Scientist: A loop lysine stands out among the acidic and aromatic residues of this site on a DUF2513 domain-containing protein from Leptotrichia. The binder is a nanobody, numbered sequentially along its chain.

Target: MRLNPDLIRDILLKAELESYSILGSGDSWFDDDEKNYQKPKELSNYSDKEIEYHVKHLKEIDLLITKADYGKLIDILDLTVKGHNFVSNIKNDENWNKIKEISDNIGSSSVETLIKISDKLISELIDNQFIQHQ

Starting nanobody: QVQLVESGGGLVQAGGSLRLSCAASGFTSSFRSAHWYRQAPGKEREWVAAISSSGDSTHYADSVKGRFTISRDNAKNTVYLQMNSLKPEDTAVYYCNVDLLLGGGRFPDYWGQGTQVTVSS

Predicted structure:
Amino acid sequence: MRLNPDLIRDILLKAELESYSILGSGDSWFDDDEKNYQKPKELSNYSDKEIEYHVKHLKEIDLLITKADYGKLIDILDLTVKGHNFVSNIKNDENWNKIKEISDNIGSSSVETLIKISDKLISELIDNQFIQHQ
Amino acid sequence: QVQLVESGGGLVQAGGSLRLSCAASGFTSSFRSAHWYRQAPGKEREWVAAISSSGDSTHYADSVKGRFTISRDNAKNTVYLQMNSLKPEDTAVYYCNVDLLLGGGRFPDYWGQGTQVTVSS
């Protein structure tokens, strides 16, 4: 499945605010917990399959702390330190749009590429603020 | 902060019974699903049983099916493991683990100190 940068951002932004669950493809062990599951409204425009794919990827590259029990629910407990750093760079909508534009121009939307672009953009914004305030 | 305290372990002869308790505190609502794990010396921790938030769904490892029963009392935020027909192979430290998104903060996992179960032949 192709990565969706906006879904990556939405997952991470919500994880900064609070822990939450998503519905995965595991075995149906906890029917009552799974019946009461509601997809987070921040993620309502994405399919459960798409959300699960992105969450597993973000865990694998060390941006999320997750817990998968023996049922279908996958808990997103928190951001890692690396995840916090990336989220801080992508919170601002103007910065995020610029990061996506640069990623599209390069022809790469990998999460590592998004992180590298975000770090460089913030570094340039810091340099500009330092020059303007000197 | 959430705290888990396991109790009810001890020394028992093979064929005997024990009832373990796991009392959870430090949160504002019931925890979601709960699990029992055990760890024998020199072995990895293994899953034993699971129970849903309502208590309506239960699951067991094959090695304990028919002998162990997991239950819960949500008014007391307590999980139980009734262990019958105990075997020497059941000798281990038993741990509970709870899923906290109904009542939890940002802690990823909650484990107590465990309770020792020793089954003599």
């Amino acid at each position: 499945m192709r990565l969706n940068p906006d879904l990556i951002r939405d997952i991470l932004l919500k994880a900064e605010l609070e822990s939450y669950s998503i519905l995965g493809s595991g075995d149906s062990w906890f029917d009552d917990d799974e019946k009461n599951y509601q997809k987070p409204k921040e993620l309502s425009n994405y399919s459960d399959k798409e959300i699960e794919y992105h969450v597993k990827h973000l865990k694998e590259i060390d941006l999320l702390i997750t817990k998968a029990d023996y049922g279908k629910l996958i808990d997103i407990l928190d951001l890692t330190v690396k995840g916090h750093n990336f989220v801080s760079n992508i919170k601002n909508d103007e910065n995020w749009n610029k990061i996506k534009e640069i990623s599209d121009n390069i022809g790469s939307s990998s999460v590592e590429t998004l992180i590298k672009i975000s770090d460089k953009l913030i570094s340039e914004l810091i340099d500009n603020q330092f020059i303007q305030h000197q | 902060q959430v705290q888990l305290v396991e109790s009810g372990g001890g020394l028992v002869q093979a064929g005997g019974s024990l009832r373990l308790s796991c009392a959870a505190s430090g949160f504002t609502s019931s925890f979601r699903s709960a699990h029992w794990y055990r760890q024998a010396p020199g072995k990895e921790r293994e899953w034993v049983a699971a129970i849903s938030s309502s208590g309506d769904s239960t699951h067991y490892a094959d090695s304990v099916k028919g002998r162990f029963t997991i239950s819960r009392d949500n008014a007391k935020n307590t999980v139980y493991l009734q262990m019958n027909s105990l075997k020497p192979e059941d000798t281990a430290v038993y741990y509970c683990n709870v899923d906290l998104l109904l009542g939890g903060g940002r802690f990823p996992d909650y484990w107590g100190q465990g309770t020792q179960v020793t089954v003599s032949s």

Colleague: Every structure and effect here comes from comparing predictions, with nothing measured. Each variant is judged against its parent, the best design so far.

Scientist: What happens with Ser33 to Trp in the binder's CDR1, plus Pro108 to Leu and Asp109 to Ser in CDR3?

Colleague: Predicted affinity increases, and this becomes the parent. Ser33 rests against target Phe30 alone, while the larger Trp also reaches target Asp33 and Leu73. Positions 108 and 109 make little contact before or after. The added packing plausibly helps, but the edits come together and the pose shifts, bringing the CDR3 backbone into hydrogen bonds with target Ser21 and Gln38.

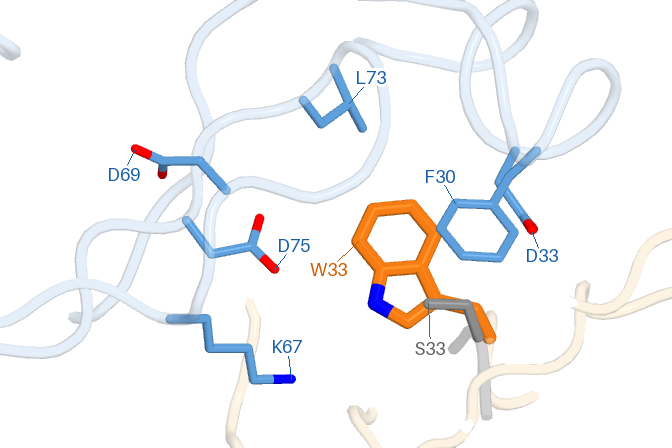
Ser33 to Trp, with the old side chain gray, the new one orange, and target residues including Phe30, Asp33 and Leu73 blue. Only one of the repeated predictions is pictured each time, with dashes for its possible hydrogen bonds; some don't hold up in repeat predictions, and the text doesn't count them.

Scientist: And Ser57 to Thr in CDR2, with Asp99 to Glu and Gly104 to Arg in CDR3?

Colleague: That is a far poorer predicted binder, with no reliable pose. In the parent, Asp99 forms a salt bridge with target Lys67, Ser57 hydrogen-bonds to the backbone of target Trp29, and the Gly104 backbone bonds to target Gln38. Larger side chains might disturb any of these.

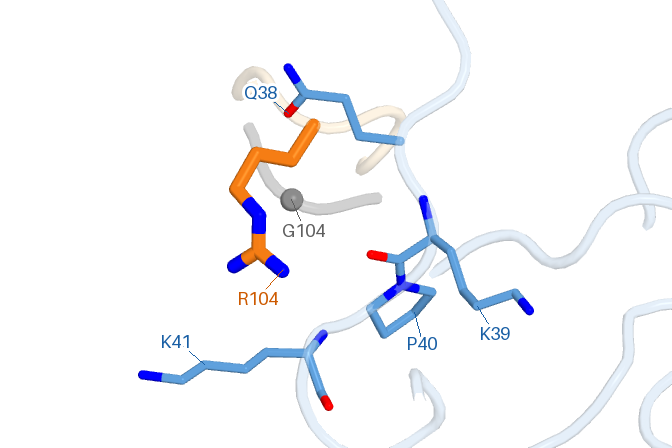
Gly104 to Arg, overlaid on the parent's pose, near target Gln38 to Lys41.

Scientist: What about Gly104 to Tyr alone?

Colleague: It gives a better predicted binder and is carried forward. Where glycine offers a backbone hydrogen bond, tyrosine lies against target Gln38 and Lys41. Their long side chains probably give the ring a useful surface to cover. Binder Ser54 also regains a hydrogen bond to target Asp32.

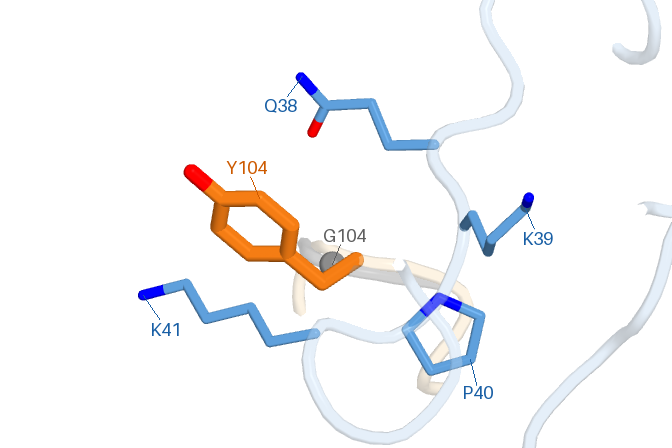
Gly104 to Tyr beside target Gln38, Lys39, Pro40 and Lys41.

Scientist: Suppose Ser53 to Asp in CDR2 joins Tyr104 to Arg and Gly105 to Asn in CDR3.

Colleague: Predicted affinity decreases sharply, and the binder's placement becomes uncertain. Ser53 hydrogen-bonds to target Asp33, so an acid there could be repelled. Arg104 replaces the ring with a positive charge near target Lys41, and Asn105 may strain a backbone that bonds to target Ser21 and Gln38.

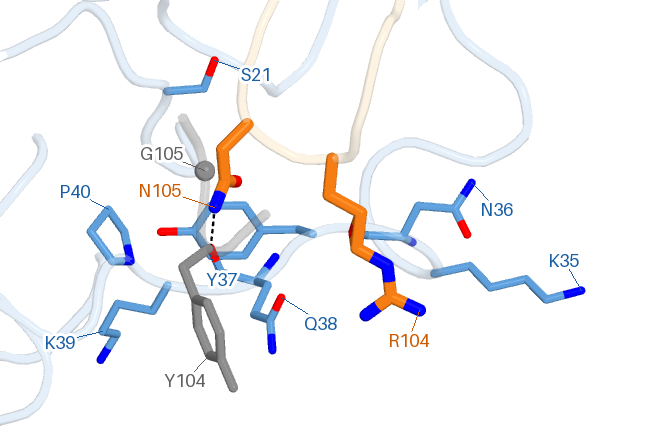
Gly105 to Asn and Tyr104 to Arg, with target Ser21 and Lys35 to Pro40.

Scientist: How does Ala50 to Leu in CDR2 fare alongside Asp99 to Glu?

Colleague: The result is a much poorer predicted binder, without a dependable pose. Ala50 sits against target Phe30, where leucine may crowd the ring. Glu99 keeps the charge that pairs with target Lys67 but reaches farther. Both variants carrying it fare badly, hinting that length matters, though neither isolates it.

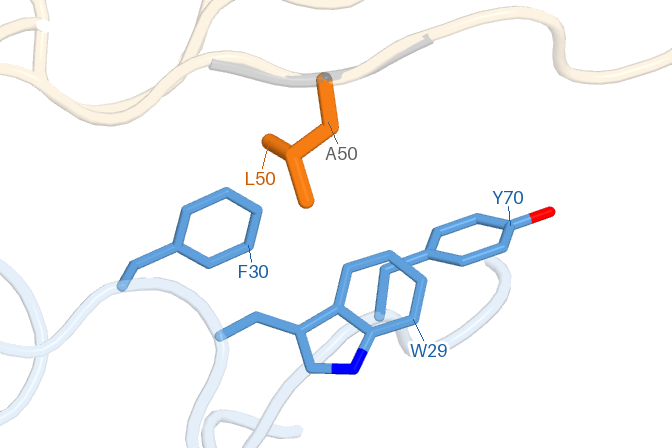
Ala50 to Leu, placed on the parent's pose, among target Trp29, Phe30 and Tyr70.

Scientist: What does Tyr104 to His do?

Colleague: Predicted affinity decreases. Histidine still meets target Lys41 and makes a backbone hydrogen bond to target Gln38, but the packing against Gln38 goes. Binder His35 also loses its contact with target Tyr70. The smaller, more polar ring seems to cover this loop less well, and Tyr104 stays.

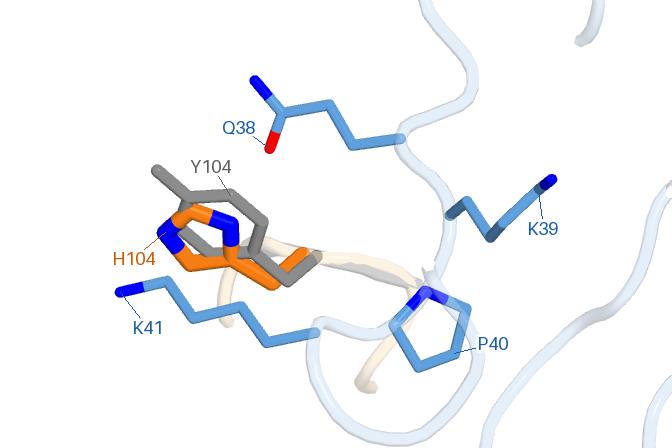
Tyr104 to His next to target Gln38 to Lys41.

Scientist: And Ala50 to His with Phe107 to Leu, in CDR3?

Colleague: This variant is a poorer predicted binder. His50 touches target Trp29 as well as Phe30. Leu107 keeps the backbone bond to target Ser19 and much of the packing, but no longer reaches target Leu77. Meanwhile, binder Arg32 loses its hydrogen bond to target Ser21 and its salt bridge to Asp75. Those losses may outweigh the gains, and either edit could be responsible.

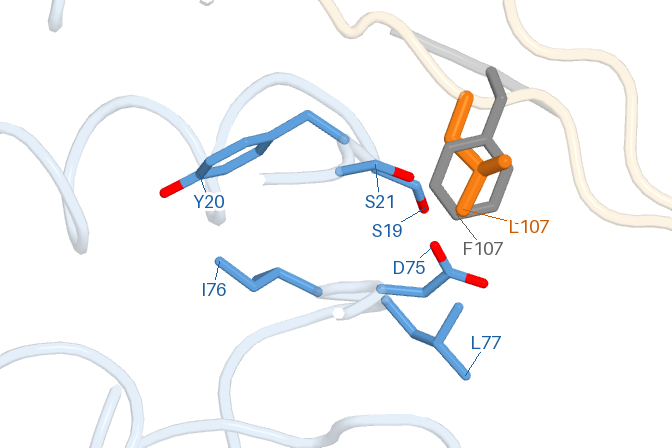
Phe107 to Leu, with target Ser19, Tyr20, Asp75 and Leu77.

Scientist: What comes of Arg32 to Tyr and Trp33 to Ser in CDR1, with Ser53 to Asp?

Colleague: A large decrease in predicted affinity. No trustworthy pose emerges, so I can only reason from the parent. Tyrosine cannot replace the salt bridge from Arg32 to target Asp75, serine lacks the bulk to span target Phe30 and Leu73, and Asp53 again would face an acid.

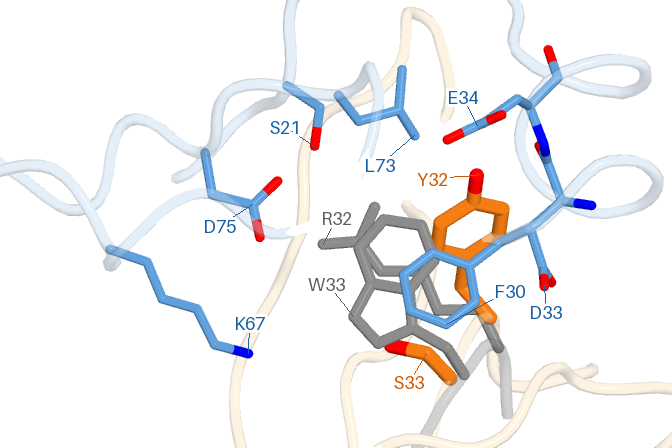
Arg32 to Tyr and Trp33 to Ser, superimposed on the parent's pose, near target Ser21, Phe30, Leu73 and Asp75.

Scientist: Take Ser54 to Asp in CDR2, with Tyr104 to Pro and Gly105 to Ala.

Colleague: It is a far poorer predicted binder, and its position on the target is unresolved. Ser54 hydrogen-bonds to target Asp32, which would probably repel an aspartate. Proline and alanine both narrow the shapes CDR3 can adopt, possibly spoiling the backbone bonds from position 105 to target Ser21 and Gln38.

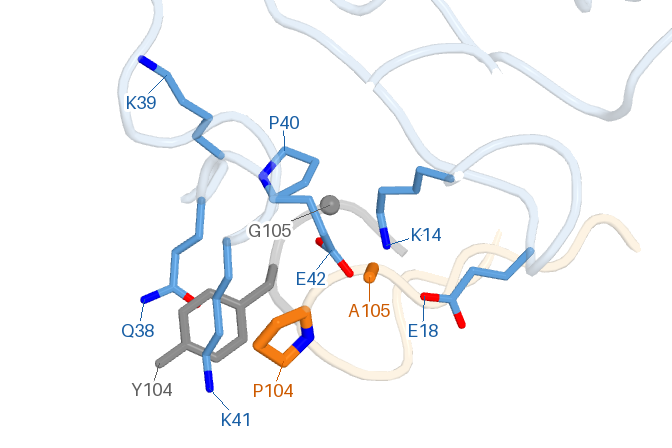
Gly105 to Ala and Tyr104 to Pro, set on the parent's pose, near target Glu18, Gln38 and Lys41.

Scientist: How about His35 to Asp in CDR1 and Ser53 to Arg?

Colleague: Predicted affinity increases greatly, making this the new parent. His35 only leans on target Tyr70, whereas Asp35 keeps that contact, hydrogen-bonds to the same tyrosine and forms a salt bridge with target Lys67. Arg53 trades serine's hydrogen bonds to target Asp33 for a salt bridge. Each edit thus supplies an opposite charge, which likely explains the gain, though their shares are unknown. The binder's framework Tyr37 and Trp47 also pick up target Ala68, while a few CDR2 contacts lapse.

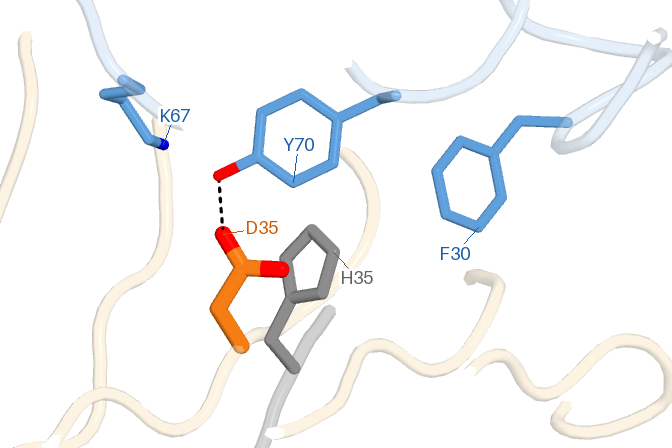
His35 to Asp, with target Phe30, Lys67 and Tyr70.

Scientist: What if CDR1 takes Trp33 to Ser, Ala34 to Pro and Asp35 to His?

Colleague: That makes a much poorer predicted binder. Ser33 keeps target Phe30 and hydrogen-bonds to target Asp33, but gives up Tyr70 and Leu73. His35 still bonds to target Tyr70, yet the salt bridge to Lys67 disappears. Position 34 has no lasting contact either way, although proline could distort its neighbours.

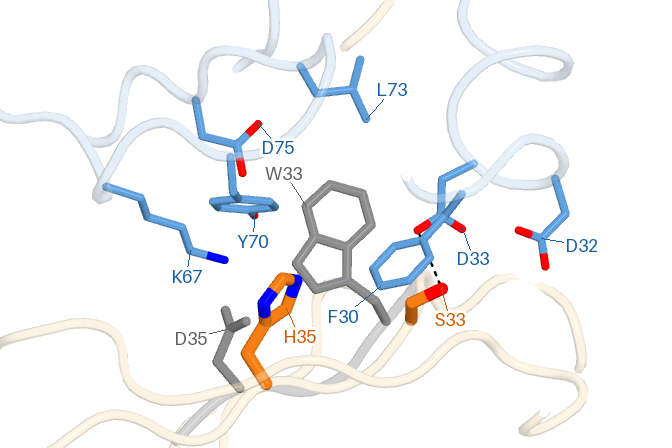
Trp33 to Ser and Asp35 to His amid target Phe30, Asp33, Lys67, Tyr70 and Leu73.

Scientist: And Ile51 to Val in CDR2 with Ser109 to Glu in CDR3?

Colleague: Predicted affinity decreases steeply. Ile51 only grazes target Phe30, and valine makes no consistent contact. Ser109 brushes target Lys67 and Leu77, and glutamate just Lys67. Such faint contacts don't explain so large a change. Binder Trp33 does lose target Asp33 and Leu73, so the effect may be indirect.

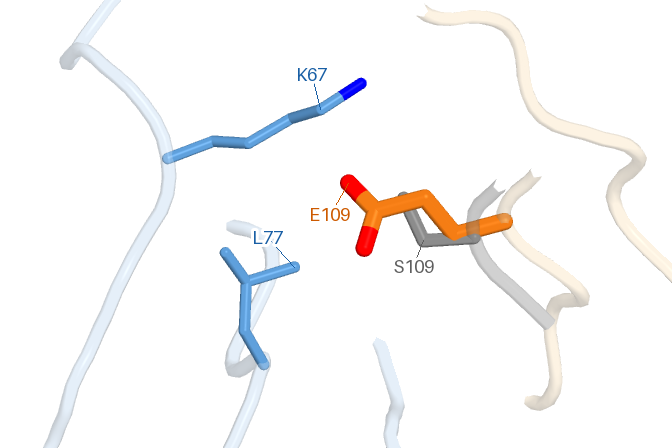
Ser109 to Glu near target Lys67 and Leu77.

Scientist: Where does pairing Trp33 to Ser with Tyr104 to Gly lead?

Colleague: To a poorer predicted binder. Ser33 gains a backbone hydrogen bond to target Asp31, but its packing shrinks to Phe30. Gly104 merely skims the target loop that tyrosine covers. Losing both rings probably costs buried surface. The decrease is milder than when Ser33 comes with Pro34 and His35, suggesting those two edits carry a cost of their own.

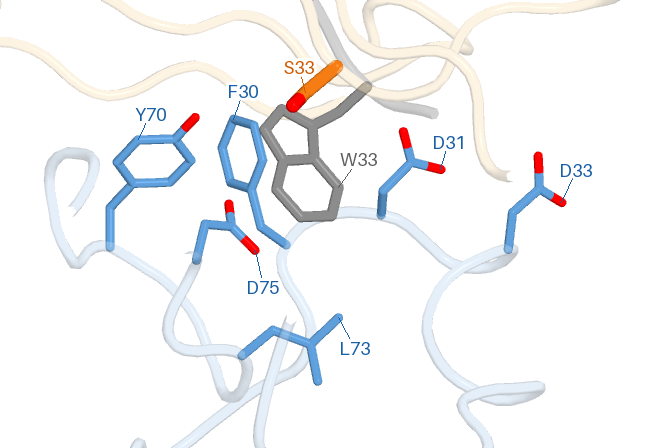
Trp33 to Ser, with target Phe30, Asp31, Asp33, Tyr70 and Leu73.

Scientist: Consider Trp33 to Ser with Arg53 to Asp and Ser109 to Asp.

Colleague: Predicted affinity decreases greatly, leaving no convincing pose. Besides removing the broad Trp33 surface, this reverses the charge that pairs with target Asp33. Every variant with Asp53 fares badly, consistent with repulsion, though it never appears alone. The slight contacts of Ser109 say little about its part.

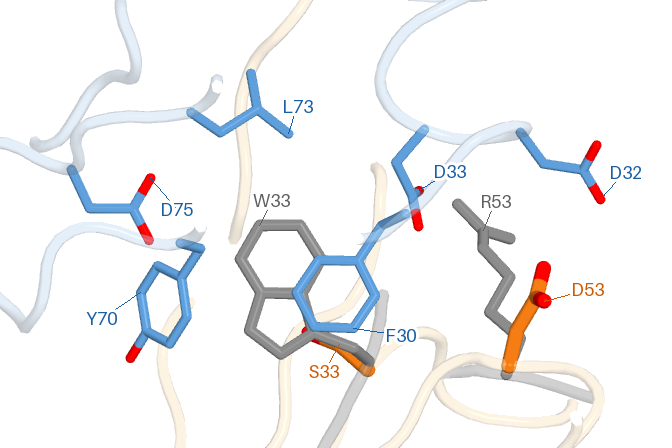
Trp33 to Ser and Arg53 to Asp, overlaid on the parent's pose, by target Phe30, Asp32, Asp33 and Leu73.

Scientist: What about Ser52 to Arg in CDR2, with Tyr104 to Trp and Phe107 to Glu?

Colleague: This is a far poorer predicted binder that cannot be placed with confidence. Ser52 lies against target Phe30, where arginine may not fit. Phe107 covers target Ser19, Tyr20, Lys67, Asp75 and Leu77, so glutamate would bring charge to a partly hydrophobic patch beside an acid. Whether Trp104 alone could stand in for tyrosine remains open.

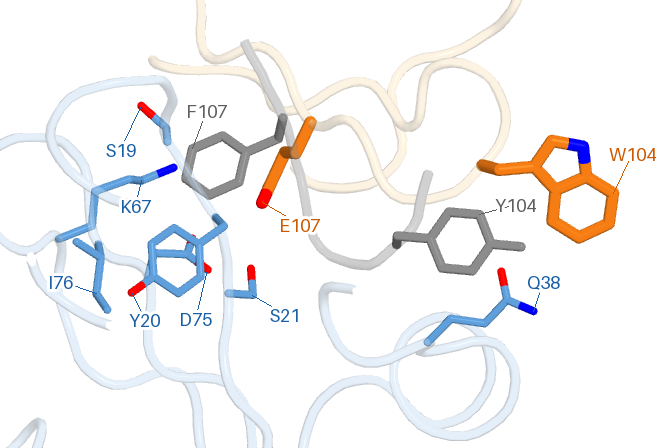
Phe107 to Glu and Tyr104 to Trp, placed on the parent's pose, with target Ser19, Tyr20, Gln38 and Asp75.

Scientist: Which design comes out best overall?

Colleague: The one carrying Trp33, Asp35, Arg53, Tyr104, Leu108 and Ser109. It is a far better predicted binder than the start, with a confidently modelled interface.

Its sequence: QVQLVESGGGLVQAGGSLRLSCAASGFTSSFRWADWYRQAPGKEREWVAAISRSGDSTHYADSVKGRFTISRDNAKNTVYLQMNSLKPEDTAVYYCNVDLLLGYGRFLSYWGQGTQVTVSS

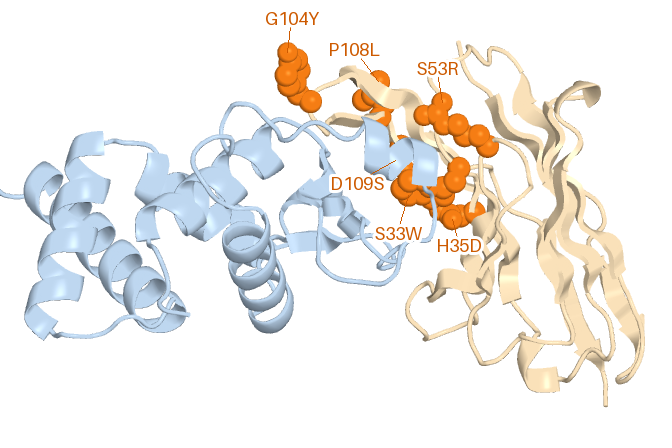
The final complex, with the target pale blue, the binder pale orange and the side chains that differ from the start as orange spheres.

Scientist: So what does this target want from a binder?

Colleague: The predictions favor matched charges surrounded by aromatic packing. Short acids at binder positions 35 and 99 pair with target Lys67, while arginines at 32 and 53 meet target Asp75 and Asp33. Binder Trp33 spans target Phe30, Tyr70 and Leu73, Tyr104 covers target Gln38 and Lys41, and Phe107 lies on target Tyr20 and Leu77. Glycine at binder position 105 appears to suit backbone pairing with the target.

They argue against acids at binder positions 53 and 54, bulk at 50 and 52, a longer acid at 99, a stiffened CDR3, and shrinking those three aromatic side chains. Only position 104 is edited alone, so the other preferences are inferred from combined edits.